A minibinder for the 2-oxoglutarate-dependent ethylene/succinate-forming enzyme

This site on the 2-oxoglutarate-dependent ethylene/succinate-forming enzyme presents strands with backbone groups available for hydrogen bonding, nonpolar and aromatic side chains, and loops carrying both kinds of charge. A binder, here one of 77 residues, has to cover the nonpolar surface while compensating the polar groups from which it displaces water.

Target sequence: MLRMIHYPPRDTATSAEQQGAGAHTDYGCITLLYQDTAGGLQVRDVRGEWIDAPPIDGTFVVNLGDMMARWSNDRYLSTPHRVISPLGVDRYSMPFFAEPHPDTRIECLPGCQSESQPARYPVTTCAEFLLSRFADTYAYRRDQEAS

Starting binder: NGPRFQFTFIFDNPEDEDLEEDNERVVSDAFEIYRLLFRLYRGEDVEEVNEELEEREEELLEIAEKYGYGQFQPIPQ

Predicted complex (target, then binder):
Amino acid sequence: MLRMIHYPPRDTATSAEQQGAGAHTDYGCITLLYQDTAGGLQVRDVRGEWIDAPPIDGTFVVNLGDMMARWSNDRYLSTPHRVISPLGVDRYSMPFFAEPHPDTRIECLPGCQSESQPARYPVTTCAEFLLSRFADTYAYRRDQEAS
Amino acid sequence: NGPRFQFTFIFDNPEDEDLEEDNERVVSDAFEIYRLLFRLYRGEDVEEVNEELEEREEELLEIAEKYGYGQFQPIPQ
């Protein structure tokens, strides 16, 4: 099942990034990101180095999110990413998020665990996971505003 | 110890005229991996699904090598 979340213009995206300040990962399974020519997107590799993800006409940046990592028992890892706010200029991006039905159980799938890689994450549902991540993000934004 | 993959596909500005086709293939493979995981969720045969996952992973690794480091690669154990 494919689901799309439409981001509103500038103010919503700017607020999320300003309140997030640092690196974050996407919550869902797959993110396709279209970005405008302004640039500034970076991803963090496994060594902690930030790599530029330049906009390339006709392409998407393809990320996996935290739900995919949880479901696959880290067979497919989510990648931290950030946007460096360049010069206070308007930036527009259109992320597309895919996640399963809300009632889907998010637990280590059959074949994704072994004696050497036991299941790492407690069982949840898609809805519970998303709500818990929204709640954590909201609390983080409150703490940032109170500073 | 199965392989783990860092999965973010970033396309540099390569000179290859096939950039858009390769991006479309990465998108397709990402959704195919998602669909294959859903088949495991539904209780389909683990060995059969894993073989298909490995095929998608091999294709993604080949594309990643074409466009450089870091975008899709096995995580060292």

All structures and outcomes here come from computation, and no affinity has been measured. Each design makes mutations in the binder and is compared with the best design so far, on which it is built.

The first design carries E57I, in the binder's second helix. E57 forms a salt bridge with target R75, and both hydrogen-bonds to and rests against target Y76. In this model, E57I appears to leave the binder far worse at binding the target. The variant cannot be placed reliably, so its contacts are unknown, but isoleucine's inability to supply either polar interaction is a plausible cause. E57 stays.

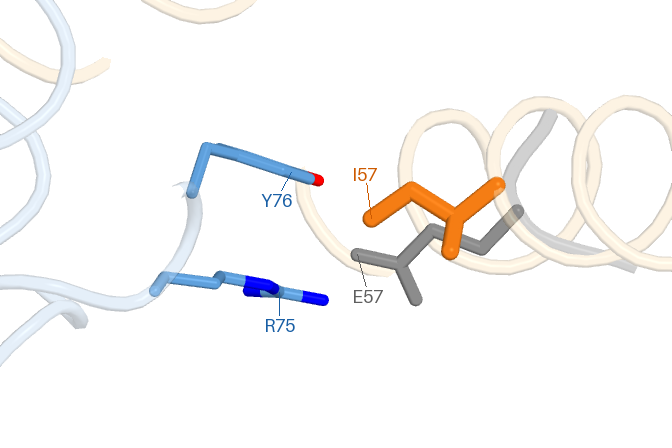
E57I is overlaid on the earlier design's pose beside target R75 and Y76, with the old side chain gray, the new one orange and target residues blue. These views use one predicted model apiece and draw its polar contacts as dashes; the text follows the consensus of the predictions, so the two can differ.

F11H changes a binder loop residue that only grazes target P54, I56 and F60. In terms of predicted binding, the mutation leaves the binder on par with the starting design. Histidine lies against target I56, while binder I10 loses touch with target V43, changes that may offset each other. The mutation is not kept.

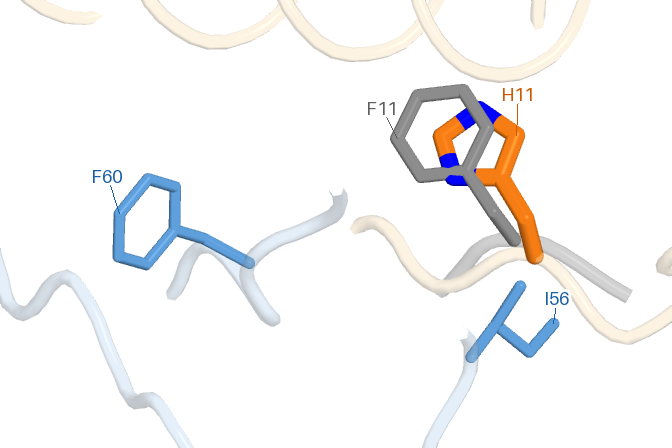
F11H is shown with target I56 and F60.

The next design combines Q6Y and F31M. Q6, on the binder's strand, hydrogen-bonds to the backbone of target R44 and touches D45 and V46; F31, on the first helix, covers target I30, L32 and A98. The modelled complex is likely about as tight as the starting one. Y6 meets target V46 and L77, M31 retains only target I30, and binder F7 loses its backbone bond to target L64. The tyrosine's packing may compensate for the losses. Neither mutation is retained.

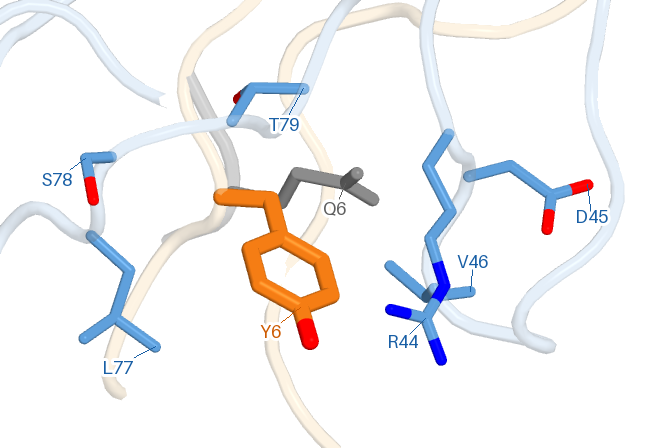
Q6Y is shown among target R44, D45, V46, L77, S78 and T79.

L19F and Y41N both fall in the first helix. L19 touches target I56 and T59, while Y41 lies against target W71, T104, R105 and L109 and hydrogen-bonds to the R105 backbone. In this model, the pair appears to leave the binder no better or worse at binding. F19 keeps the same partners, and the smaller N41 reaches only W71 and L109. New hydrogen bonds from binder N1 and Q77 to target S114 and Q117, respectively, might balance this. Both mutations are set aside.

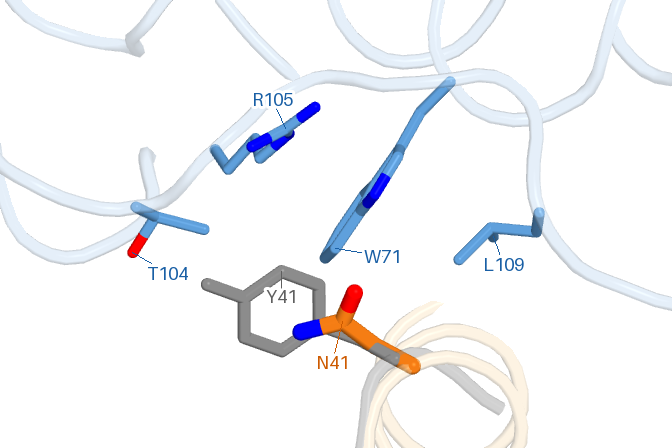
Y41N is shown with target W71, T104, R105 and L109.

L19V shortens the side chain resting on target I56 and T59. For predicted binding, this presumably puts the binder level with the best design so far. Valine only brushes those residues, and among other shifts binder Y69 gains a hydrogen bond to target R47. Close packing at position 19 seems dispensable, and the starting design stands.

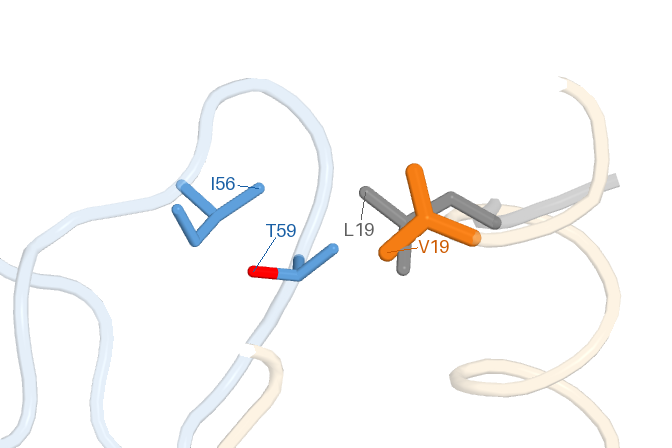
L19V is shown beside target I56 and T59.

F7L and T8V alter the binder's strand. F7 contacts target V62 and L64 and pairs with the L64 backbone; T8 touches target V43 and hydrogen-bonds to target N63 and T79. The resulting complex is predicted to be about as tight as before. L7 still contacts V62 and L64, with its backbone now bonding to T79. V8, lacking a hydroxyl, keeps only V43. Binder F9 loses its backbone pairing with target V62, while binder I10 reaches target I51. These contacts do not clearly explain why the lost bonds cost so little. Neither mutation is carried forward.

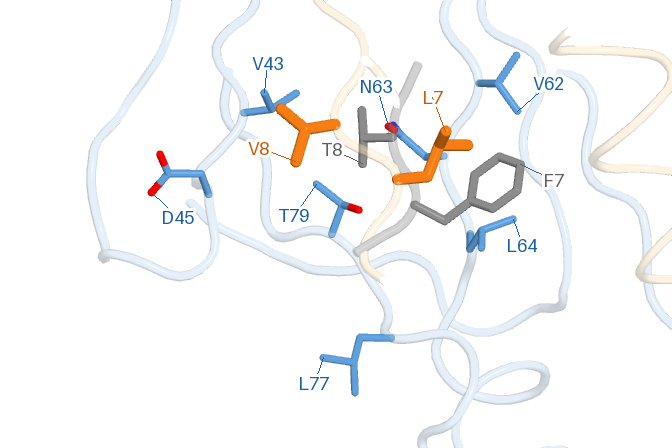
F7L and T8V are shown with target V43, D45, V62, N63, L64, L77 and T79.

V26A trims a first-helix residue that sits against target V62. In the model, binding appears essentially unchanged. Alanine makes no lasting contact with the target, which suggests that this small nonpolar contact contributes little. V26 remains.

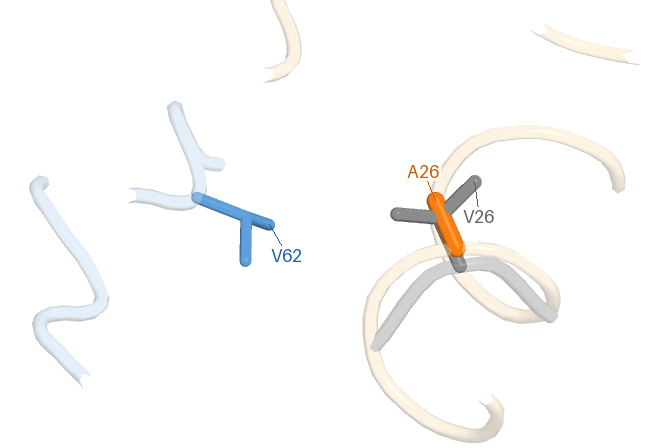
V26A is shown next to target V62.

E20D, in the same helix, shortens an acidic side chain that touches target G58. In computed binding, the variant is on par with the starting design. Aspartate has no steady partner on the target, and binder N1 picks up target Q117. The G58 contact is probably peripheral. E20D is not adopted.

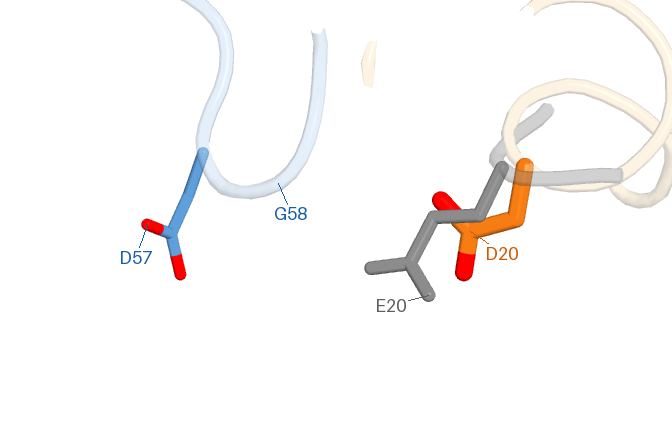
E20D is shown near target D57 and G58.

N23Q lengthens a first-helix amide that rests on target T59 and hydrogen-bonds to the backbone of target F60. The modelled complex is likely tighter than with the starting design. Glutamine preserves those interactions and also bonds to the backbone of target G58, so its extra methylene plausibly brings the amide within better reach of this loop. Binder I10 and F11 gain target V61 and T59, respectively, while binder L19 loses target I56 and binder F31 loses target L32. The N23Q variant becomes the best design so far.

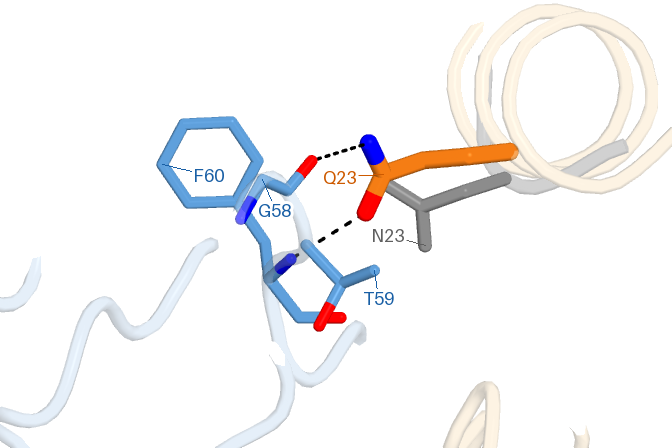
N23Q is shown with target G58, T59 and F60.

On that background, F31W enlarges the ring lying against target I30 and A98. In this model, it appears to make binding neither better nor worse. Tryptophan touches the same residues, so its added surface apparently finds little more to cover. F31 is kept.

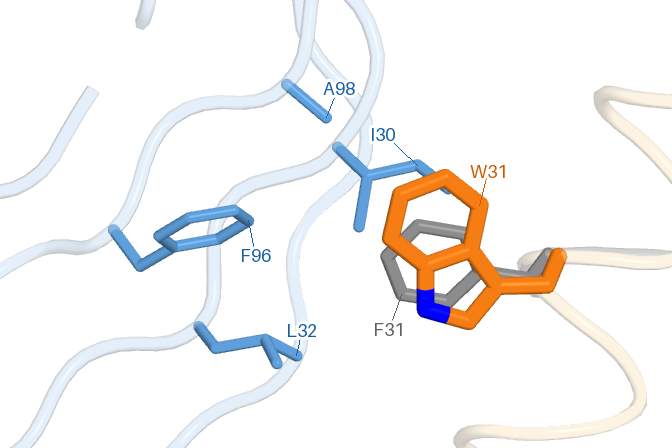
F31W is shown among target I30, L32, F96 and A98.

E57Y replaces the glutamate that pairs with target R75 and hydrogen-bonds to target Y76. In terms of predicted binding, it makes the binder far inferior to the best design so far. Tyrosine holds no stable contact with the target, and binder L53 also comes away from R75. A neutral hydroxyl on a bulky ring seems a poor substitute for a carboxylate, and the mutation is dropped.

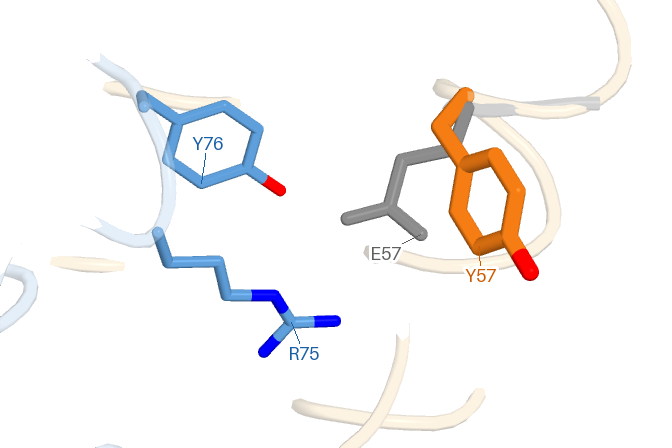
E57Y is shown beside target R75 and Y76.

F5V and Q23M come together. F5, in the loop before the binder's strand, pairs its backbone with those of target R75 and L77 and leans on Y76; Q23 bonds to the backbone of target G58 and F60. The complex is predicted to be looser than with the best design so far. V5 keeps the backbone pairing but loses Y76, and M23 touches target T59 without the amide's hydrogen bonds. Either loss, or both, could be responsible. Neither mutation is kept.

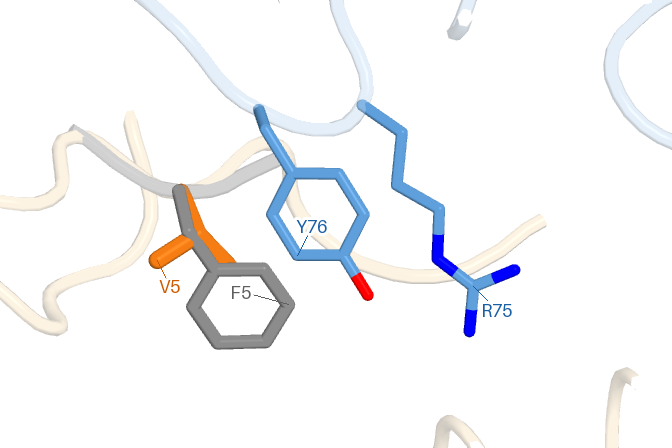
F5V is shown with target R75 and Y76.

Another design joins V26F, at the contact with target V62, to E57R, at the contact with target R75 and Y76. In this model, the pair appears to leave the binder far worse at binding. F26 still meets V62, and R57 still bonds to Y76, but it now places a positive charge near R75. Repulsion in place of a salt bridge would fit the earlier results at position 57, although a contribution from V26F cannot be excluded. Both are discarded.

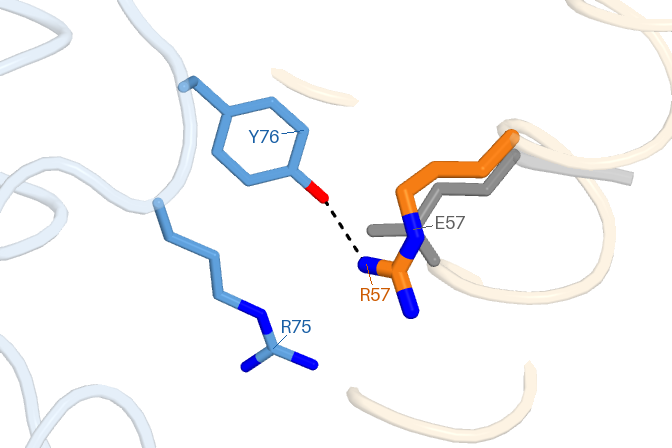
E57R is shown beside target R75 and Y76.

E57D shortens the side chain that engages target R75 and Y76. Its predicted binding is on par with that of the best design so far. Aspartate maintains the salt bridge, the hydrogen bond and the packing, although binder N50 loses its hydrogen bond to R75. Set beside isoleucine, tyrosine and arginine, this suggests that negative charge matters more here than exact length. The N23Q design continues with E57.

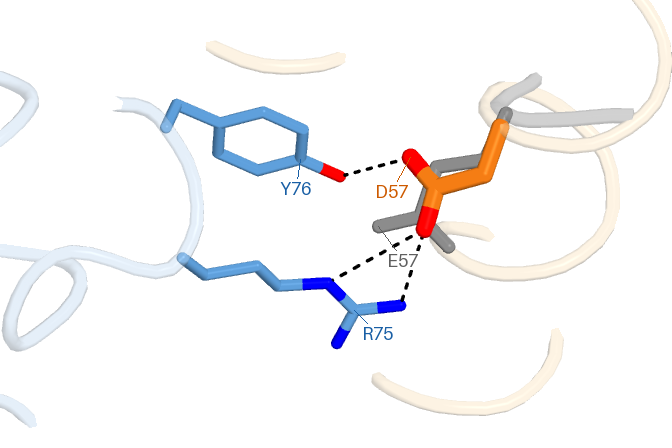
E57D is shown beside target R75 and Y76.

G2L adds a side chain near the binder's N terminus, where glycine has no persistent target contact. The modelled complex is likely tighter than with the best design so far. Leucine settles against target C112, Q113 and Q117, and its backbone hydrogen-bonds to Q117, which binder N1 now touches too. Covering this target loop, perhaps while making the terminus less flexible, could explain the gain. G2L is carried forward with N23Q.

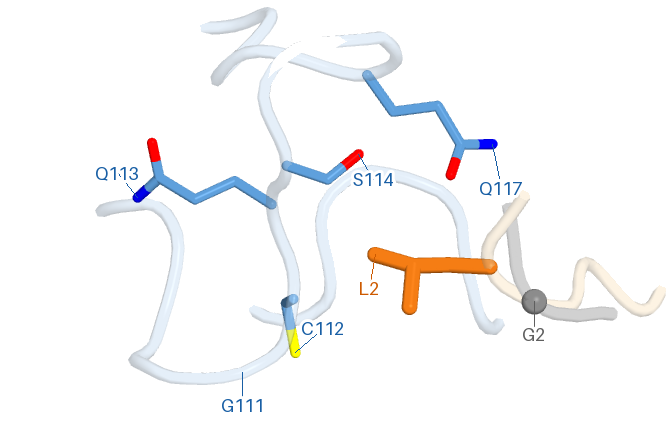
G2L is shown with target G111, C112, Q113, S114 and Q117.

F11G removes a loop side chain that now rests on target T59. In this model, the binder appears to bind about as well without it. Glycine only skims target I56, and binder I10 loses target V61, while binder F7 and F9 gain packing against target V62. As with F11H, the phenyl ring seems unnecessary. The mutation is not taken up.

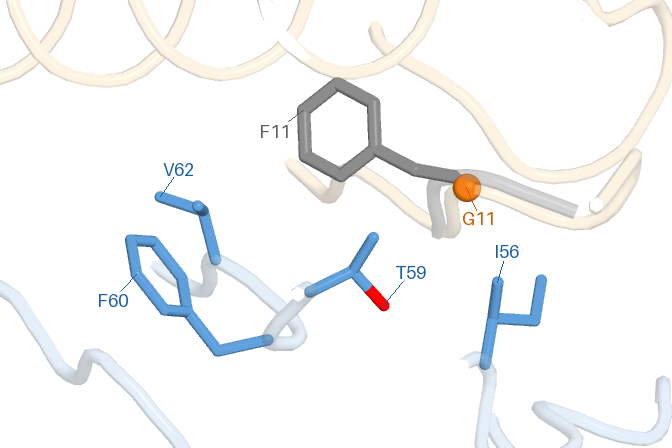
F11G is shown with target I56, T59, F60 and V62.

L37M and Y69R change separate regions. L37, in the first helix, contacts target M68, W71 and L109, while Y69, in a loop, scarcely reaches target D45, R47 and I51. In predicted binding, the pair makes the binder superior to the best design so far. M37 keeps leucine's partners and adds target S72; R69 forms salt bridges with target D45 and E49 and lies against I51. Binder F7 also gains backbone pairing with target L64, and binder D12 meets target P54. Flexible nonpolar packing and complementary charge may both help, but neither mutation is tested alone. Both are kept.

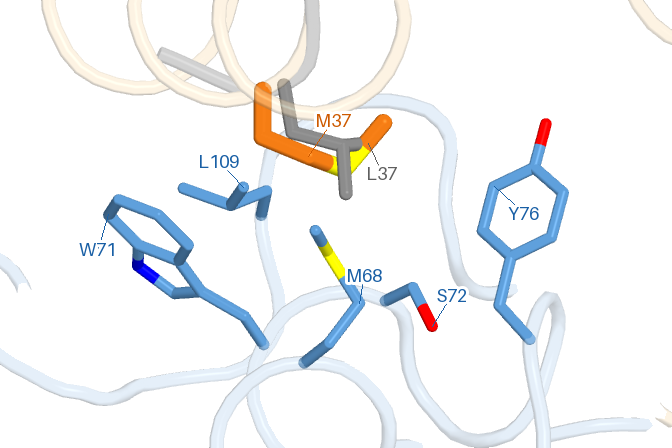
L37M is shown among target M68, W71, S72, Y76 and L109.

The best design overall carries G2L, N23Q, L37M and Y69R. It is predicted to bind far better than the starting design, and its interface is modelled with confidence.

Final binder: NLPRFQFTFIFDNPEDEDLEEDQERVVSDAFEIYRLMFRLYRGEDVEEVNEELEEREEELLEIAEKYGRGQFQPIPQ

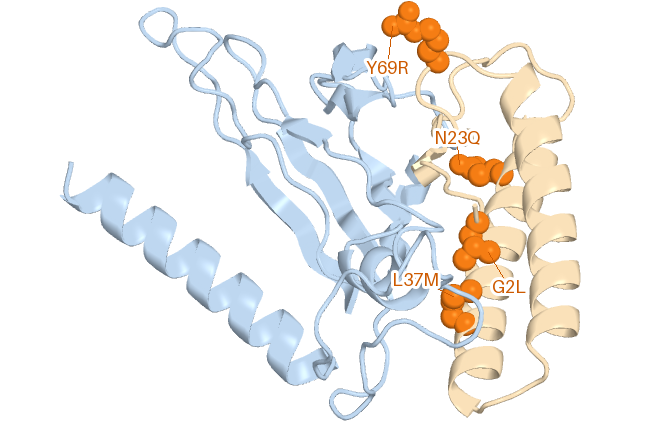
The whole final complex is shown with the target pale blue, the binder pale orange and the side chains that differ from the start as orange spheres.

Against this target, the predictions favor a binder whose residues 5 to 9 pair with the target backbone at V62, L64, R75 and L77, and whose first helix lays nonpolar and aromatic side chains over target I30, M68, W71 and L109. The clearest preference is for an acid, glutamate or aspartate, at binder position 57, facing target R75 and Y76. Also favored are glutamine at position 23, to reach the backbone of target G58 and F60, and leucine at position 2, against the target loop from C112 to Q117. Methionine at 37 and arginine at 69, the latter facing target D45 and E49, are supported only as a pair.

The substitutions tried at binder positions 6, 7, 8, 11, 19, 20, 31 and 41, several of them only in pairs, change predicted binding little, as does V26A. The predictions argue against a neutral or positive side chain at position 57, and against giving up the aromatic ring at 5 together with the amide at 23.